# Fitting a minibinder to a ribonuclease P protein

A phenylalanine lies on one strand of the target, an oily ring in a neighborhood crowded with arginines. That target is the ribonuclease P protein component from Phycisphaerae, and the starting design was a helical minibinder of 94 residues.

Target: MTSRFGPQQRLRNRAAFDAVYANRRSRRVGPLLVFVRRSQPSVCPRLGLSLPKRVGNAVTRNRVRRCLREAFRLQQQEWPTGVDVVVNVRPHQPLAMMEYAEFLREARLALLRQPS

Starting binder: SEETEEGVRLVRKVLEENDSEPVDRIIELVNEAQDVVERLERLGGRGRRERRRLERRKREIVRELRRLFREQRRKGESEGLREFREMAEERFER

Here is the predicted structure of the unmutated complex.
């Protein structure tokens, strides 16, 4: 598996997260509240994760983070270039990576078919 | 804009203060209501059938938001959620 999550695929600062929230495009899918925003068209899709401590202890949160990054990476080609995605994770029992992948796919279909 | 910056501040505060499904639903509905309003503005006077559909959807959203906000106030509304409710009332119920 060469599915390391690299810096080019990560939203890294508060301003980037705020820009996504400012777009007001969100959808809850299972335990995930997903926000999206169009950004620079030539940039690969990027993912930002927000996991509050109520999700679990540090070990649990890191496992969920890894699963979400892997799930996103595996479907990255289905997301358009120039899209920033923020996932706010709600408390839940941790799931298999493929379950998170299905939720992310559901969110993509719901949020990126909206006409402008 | 000042309204956009205030909306982002309030969403952050609500997410920090709340982790329940009804509050996440409130955020989703407010975001949808804003989208509906923007689509209505783009239609102007055209698209009579689509305008009626969007206006019906807006009324449905506002009704559900009132219900959800009422339930949260009964349970003890957080400061951020109160501010978010006041913003939504100002934007969608005038």
């Amino acid at each position: 598996m060469t599915s390391r999550f690299g810096p080019q695929q990560r939203l890294r600062n508060r301003a980037a997260f705020d820009a996504v929230y400012a777009n007001r495009r969100s959808r809850r899918v299972g335990p995930l509240l997903v926000f999206v925003r169009r950004s620079q068209p030539s940039v690969c899709p990027r993912l930002g994760l927000s996991l509050p401590k109520r999700v679990g202890n540090a070990v649990t949160r890191n496992r969920v983070r890894r699963c979400l990054r892997e799930a996103f990476r595996l479907q990255q080609q289905e997301w358009p270039t120039g899209v920033d995605v923020v996932v706010n994770v709600r408390p839940h029992q941790p799931l298999a990576m493929m379950e998170y992948a299905e939720f992310l796919r559901e969110a993509r279909l719901a949020l990126l078919r909206q006409p402008s | 804009s000042e309204e956009t910056e205030e909306g982002v501040r309030l969403v952050r505060k609500v997410l920090e203060e709340n982790d329940s499904e009804p509050v996440d639903r409130i955020i989703e509905l407010v975001n949808e209501a804003q989208d509906v309003v923007e689509r209505l503005e783009r239609l102007g006077g055209r698209g009579r059938r689509e305008r009626r559909r969007l206006e019906r959807r807006k009324r449905e959203i506002v009704r559900e938001l009132r219900r959800l906000f009422r339930e949260q106030r009964r349970k003890g509304e957080s400061e951020g959620l109160r501010e978010f409710r006041e913003m939504a009332e100002e934007r969608f119920e005038r």

In each round, a script mutated the best design so far. All structures and changes in binding came from computation, and none was measured at the bench.

## Round 1: I27L

The starting binder could not be placed reliably on the target, so its Ile27, in helix 2, had no known partners. The predicted effect of I27L on binding was negative. Shifting the side chain's branch left the placement uncertain.

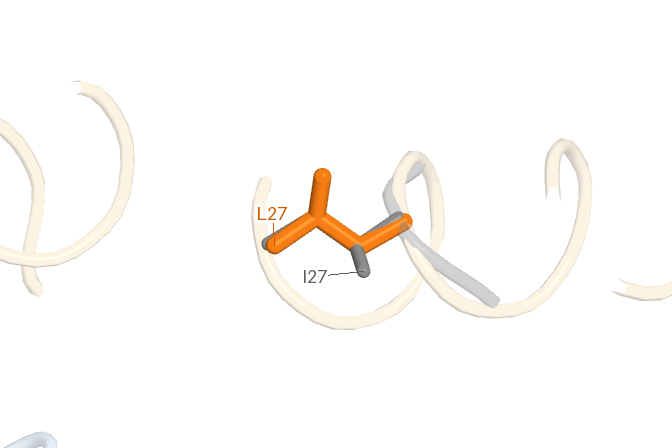
I27L, with the old binder overlaid on the new pose, the old side chain gray and the new orange; target residues, blue elsewhere, are too distant to appear. The close-ups each come from a single predicted structure, whose polar contacts are dashed; a bond that most other predictions lack is treated as absent in the text.

## Round 2: E38Q

E38Q removed the charge from the binder's Glu38, also in helix 2 and without assigned contacts. Predicted affinity worsened, and no dependable pose emerged to say why.

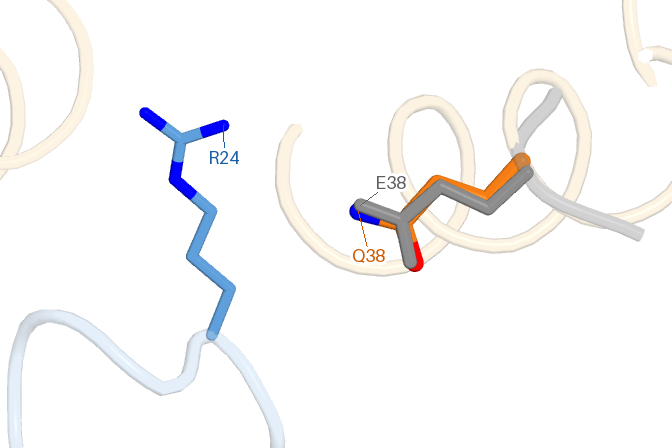
E38Q beside the target's Arg24.

## Round 3: Q34E

Gln34, on the same binder helix, became an acid. Following Q34E, modelled binding was reduced. Extra negative charge did not settle the binder on this arginine-rich target.

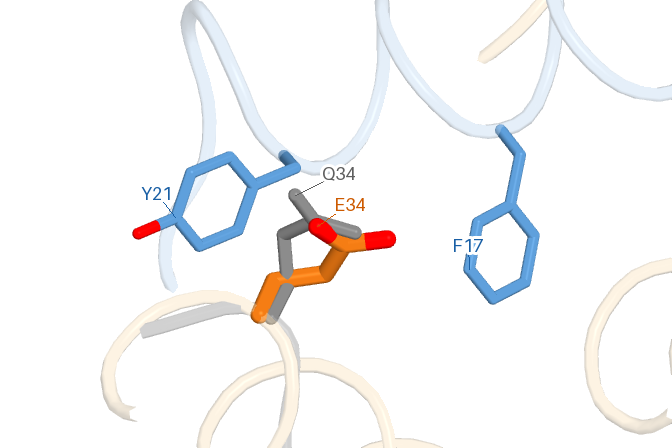
Q34E with the target's Phe17 and Tyr21, the old binder overlaid on the new pose.

## Round 4: R12E + E21D

This pair reversed the charge of the binder's Arg12 in helix 1 and shortened Glu21 in helix 2. With both in place, predicted binding fell. Contacts were uncertain before and after, and neither mutation could be singled out.

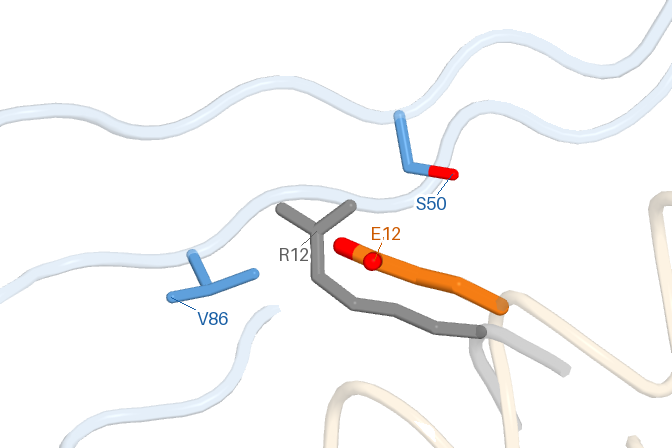
R12E with the target's Ser50 and Val86, the old binder overlaid on the new pose.

## Round 5: E21H

The binder's Glu21 traded its acid for a histidine ring. The variant showed a loss of predicted affinity, again without a trustworthy interface.

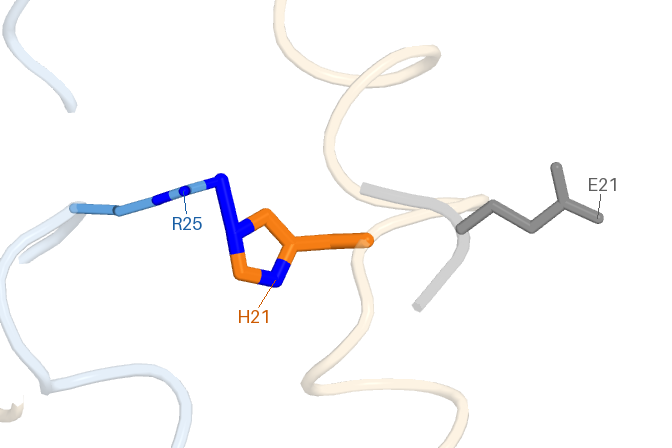
E21H with the target's Arg25, the old binder overlaid on the new pose.

## Round 6: Q34D

The binder's Gln34 became the short acid aspartate. This variant was predicted to engage the target less strongly than the best design so far, and its placement was too doubtful to suggest a cause.

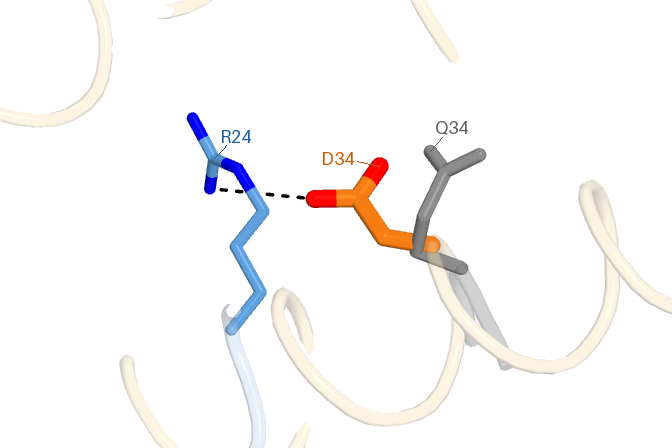
Q34D beside the target's Arg24.

## Round 7: D24Q

Asp24, in binder helix 2, became a longer, neutral glutamine. The computed effect on binding was negative, with no reliable contacts for either residue. The starting sequence remained the best design so far.

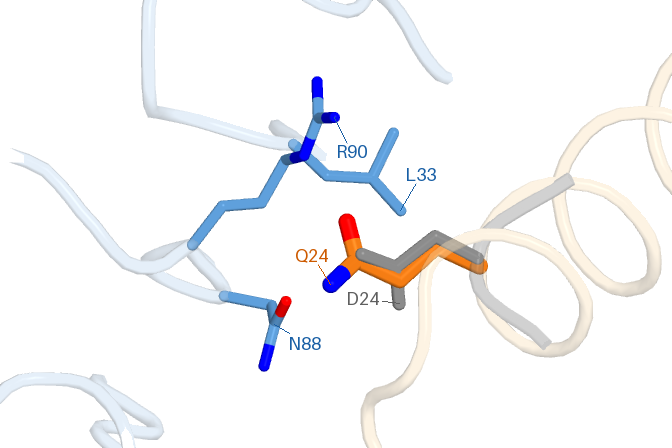
D24Q with the target's Leu33, Asn88 and Arg90, the old binder overlaid on the new pose.

## Round 8: V23A + N31F

Two residues without established contacts changed in binder helix 2: Val23 shrank and Asn31 became aromatic. Predicted affinity improved greatly, and both mutations were carried forward.

The binder now had a credible pose. Its Phe31 lay against the target's Arg24, Arg25, Ser26 and Phe35, while Ala23 made no consistent contact. A phenyl ring can pack against both another ring and an arginine's hydrocarbon stem, so Phe31 plausibly supplied an anchor, though neither mutation was tested alone.

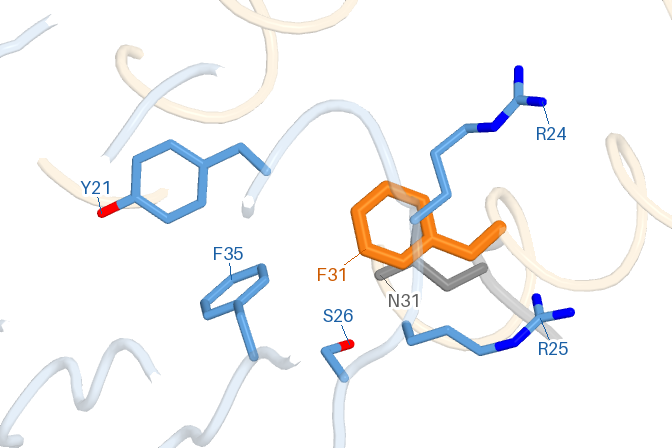
N31F among the target's Tyr21, Arg24, Arg25, Ser26 and Phe35.

## Round 9: G7L

Gly7, in binder helix 1, had no lasting contact with the target. Following G7L, predicted binding was enhanced, and the mutation was kept.

Leu7 rested against the target's Arg24. Elsewhere, the binder's Thr4, Leu15 and Glu28 gained packing with the target's Ala22, Asn88 and Ser26, respectively. Leucine offers more nonpolar surface and favors helices more than glycine does, and both properties may have helped.

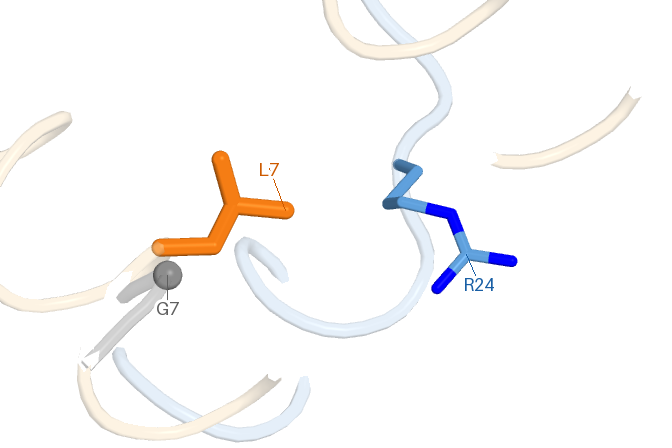
G7L beside the target's Arg24.

## Round 10: L15R

Leu15, in binder helix 1, nestled against the target's Tyr21, Phe35 and Asn88 and made a backbone hydrogen bond to Arg54. With L15R in place, predicted binding fell sharply. The pose became unreliable, probably because a positive charge suited neither the aromatic patch nor the surrounding arginines.

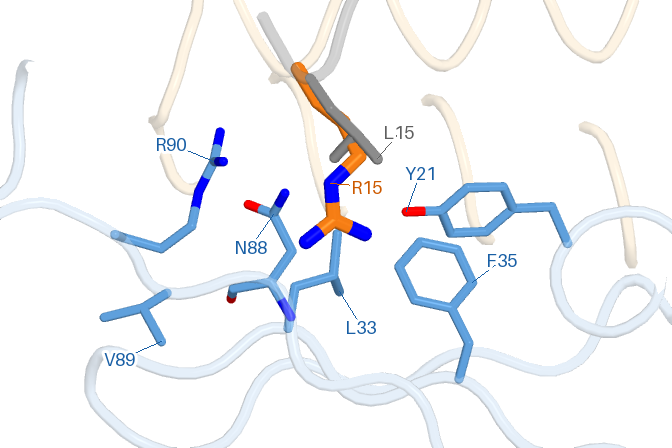
L15R overlaid on the earlier pose, with the target's Tyr21, Leu33, Phe35, Asn88, Val89 and Arg90.

## Round 11: E16L + E28D

In binder helix 1, Glu16 made a backbone hydrogen bond to the target's Arg54. In helix 2, Glu28 touched the target's Ser26 and hydrogen-bonded to the backbone of Arg28. The double variant suffered a large loss of predicted affinity and had no clear placement. Aspartate may have been too short to reach that backbone, but E16L could also have been responsible.

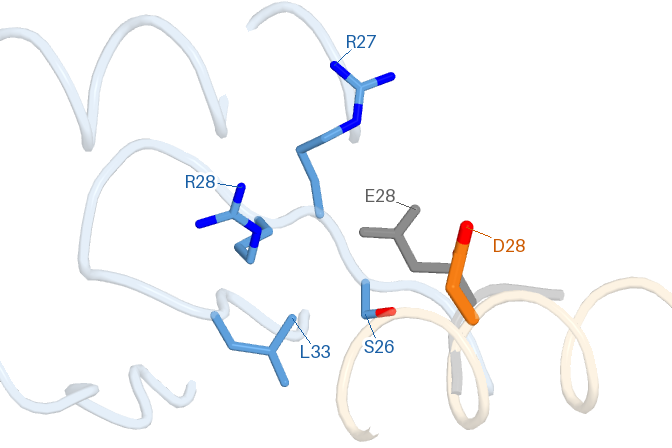
E28D with the target's Ser26, Arg27, Arg28 and Leu33.

## Round 12: E21D

The binder's Glu21 leaned on the target's Arg28. The E21D variant was predicted to engage the target less strongly than the best design so far. Yet Asp21 formed a salt bridge with that arginine, so the contacts did not explain the decline.

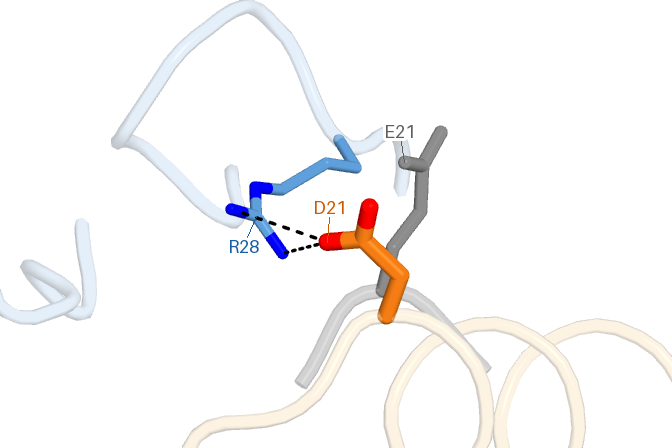
E21D beside the target's Arg28.

## Round 13: F31I

The binder's Phe31 covered the target's Arg24, Arg25, Ser26 and Phe35. The predicted effect of F31I was strongly negative, and the defined pose disappeared. Hydrophobicity alone was apparently insufficient: branched isoleucine lacks the ring's reach and flat face.

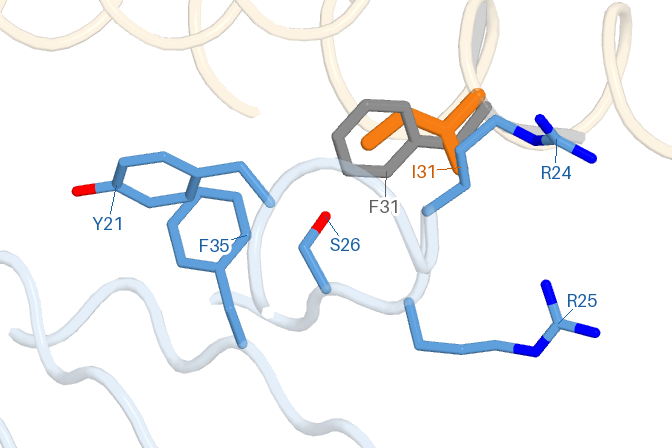
F31I overlaid on the earlier pose, with the target's Tyr21, Arg24, Arg25, Ser26 and Phe35.

## Round 14: Q34F + G45D

The binder's Gln34 packed against the target's Arg24, while Gly45, in a binder loop, had no regular partner. With Q34F + G45D, predicted affinity was roughly maintained, and the pair was not adopted. Phe34 touched the same arginine and Asp45 found no partner, suggesting that little had changed at the interface.

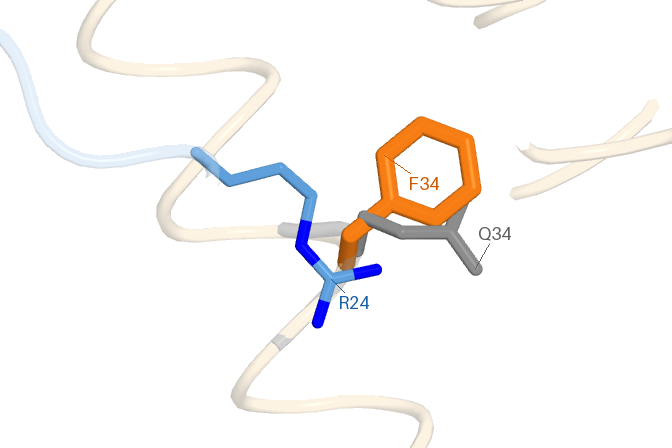
Q34F beside the target's Arg24.

## Round 15: E38L

The binder's Glu38 formed a salt bridge with the target's Arg24. Following E38L, modelled binding was reduced.

Leu38 made no stable contact, and the binder's Asp35 lost its bridges to the target's Arg24 and Arg25. The binder's Thr4 gained a hydrogen bond to Arg24, apparently too little to replace that charged network.

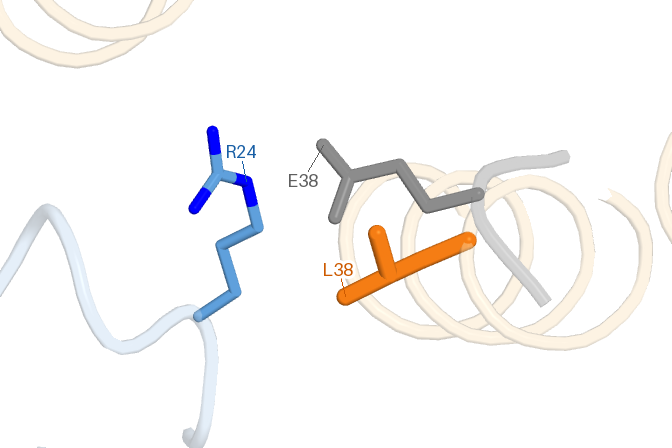
E38L beside the target's Arg24.

## Round 16: L7G + S20N

The binder's Leu7 lay on the target's Arg24, and its loop residue Ser20 grazed the target's Arg28 and Arg90. With L7G + S20N in place, predicted binding fell steeply.

Gly7 lost the contact, Asn20 only brushed Arg28, and the binder shifted, losing Thr4's packing and both of Asp35's salt bridges. Undoing G7L likely contributed, although S20N may have added to the damage.

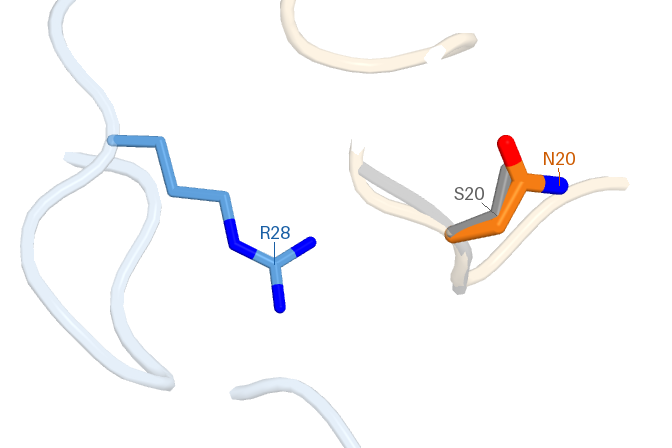
S20N beside the target's Arg28.

## Round 17: D24N + E38Y

The binder's Asp24 formed salt bridges with the target's Arg28 and Arg90 and packed against Arg28 and Leu33. Glu38 paired with the target's Arg24. The D24N + E38Y variant showed a large loss of predicted affinity and could no longer be placed reliably. Removing two acids probably cost those bridges, though each mutation's share was unknown.

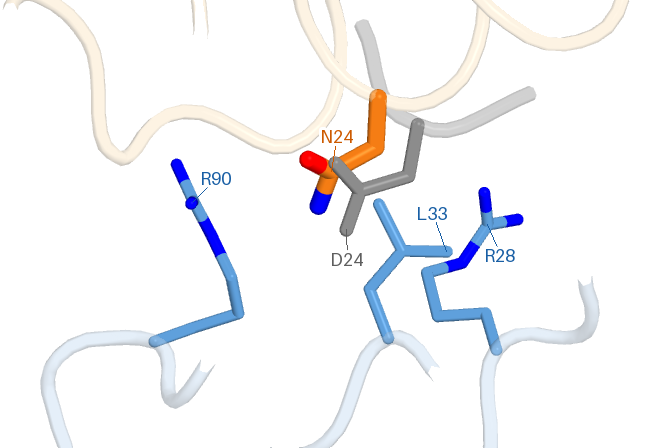
D24N with the target's Arg28, Leu33 and Arg90.

## The best design: G7L + V23A + N31F

The round 9 design was the best overall, with a confidently modelled interface and far better predicted binding than the start.

Final binder: SEETEELVRLVRKVLEENDSEPADRIIELVFEAQDVVERLERLGGRGRRERRRLERRKREIVRELRRLFREQRRKGESEGLREFREMAEERFER

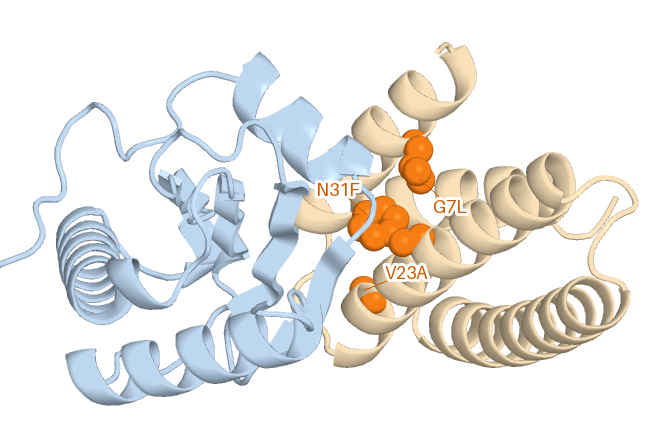
The final complex, with the target pale blue, the binder pale orange and the G7L, V23A and N31F side chains as orange spheres.

## What this target wants

The predictions favor two binder helices with a nonpolar center. Phe31 supplies a ring against the target's Phe35 and the stretch from Arg24 to Ser26. Leu7 packs against the target's Arg24, while Val8, Val11 and Leu15 gather around its Tyr21, though the valines were never varied.

Around that center, they favor acids facing the target's arginines: binder Asp24 with Arg28 and Arg90, Asp35 with Arg24 and Arg25, Glu38 with Arg24, and Asp19 with Arg54. The binder's Glu28 reaches the target's backbone. Of these acids, only Glu38 was changed alone once a pose was established.

They disfavor a positive charge at binder position 15, isoleucine at 31, glycine at 7, and stripping away the paired acids. Nor do they reward every new salt bridge: at position 21, glutamate fared better than an aspartate that made one.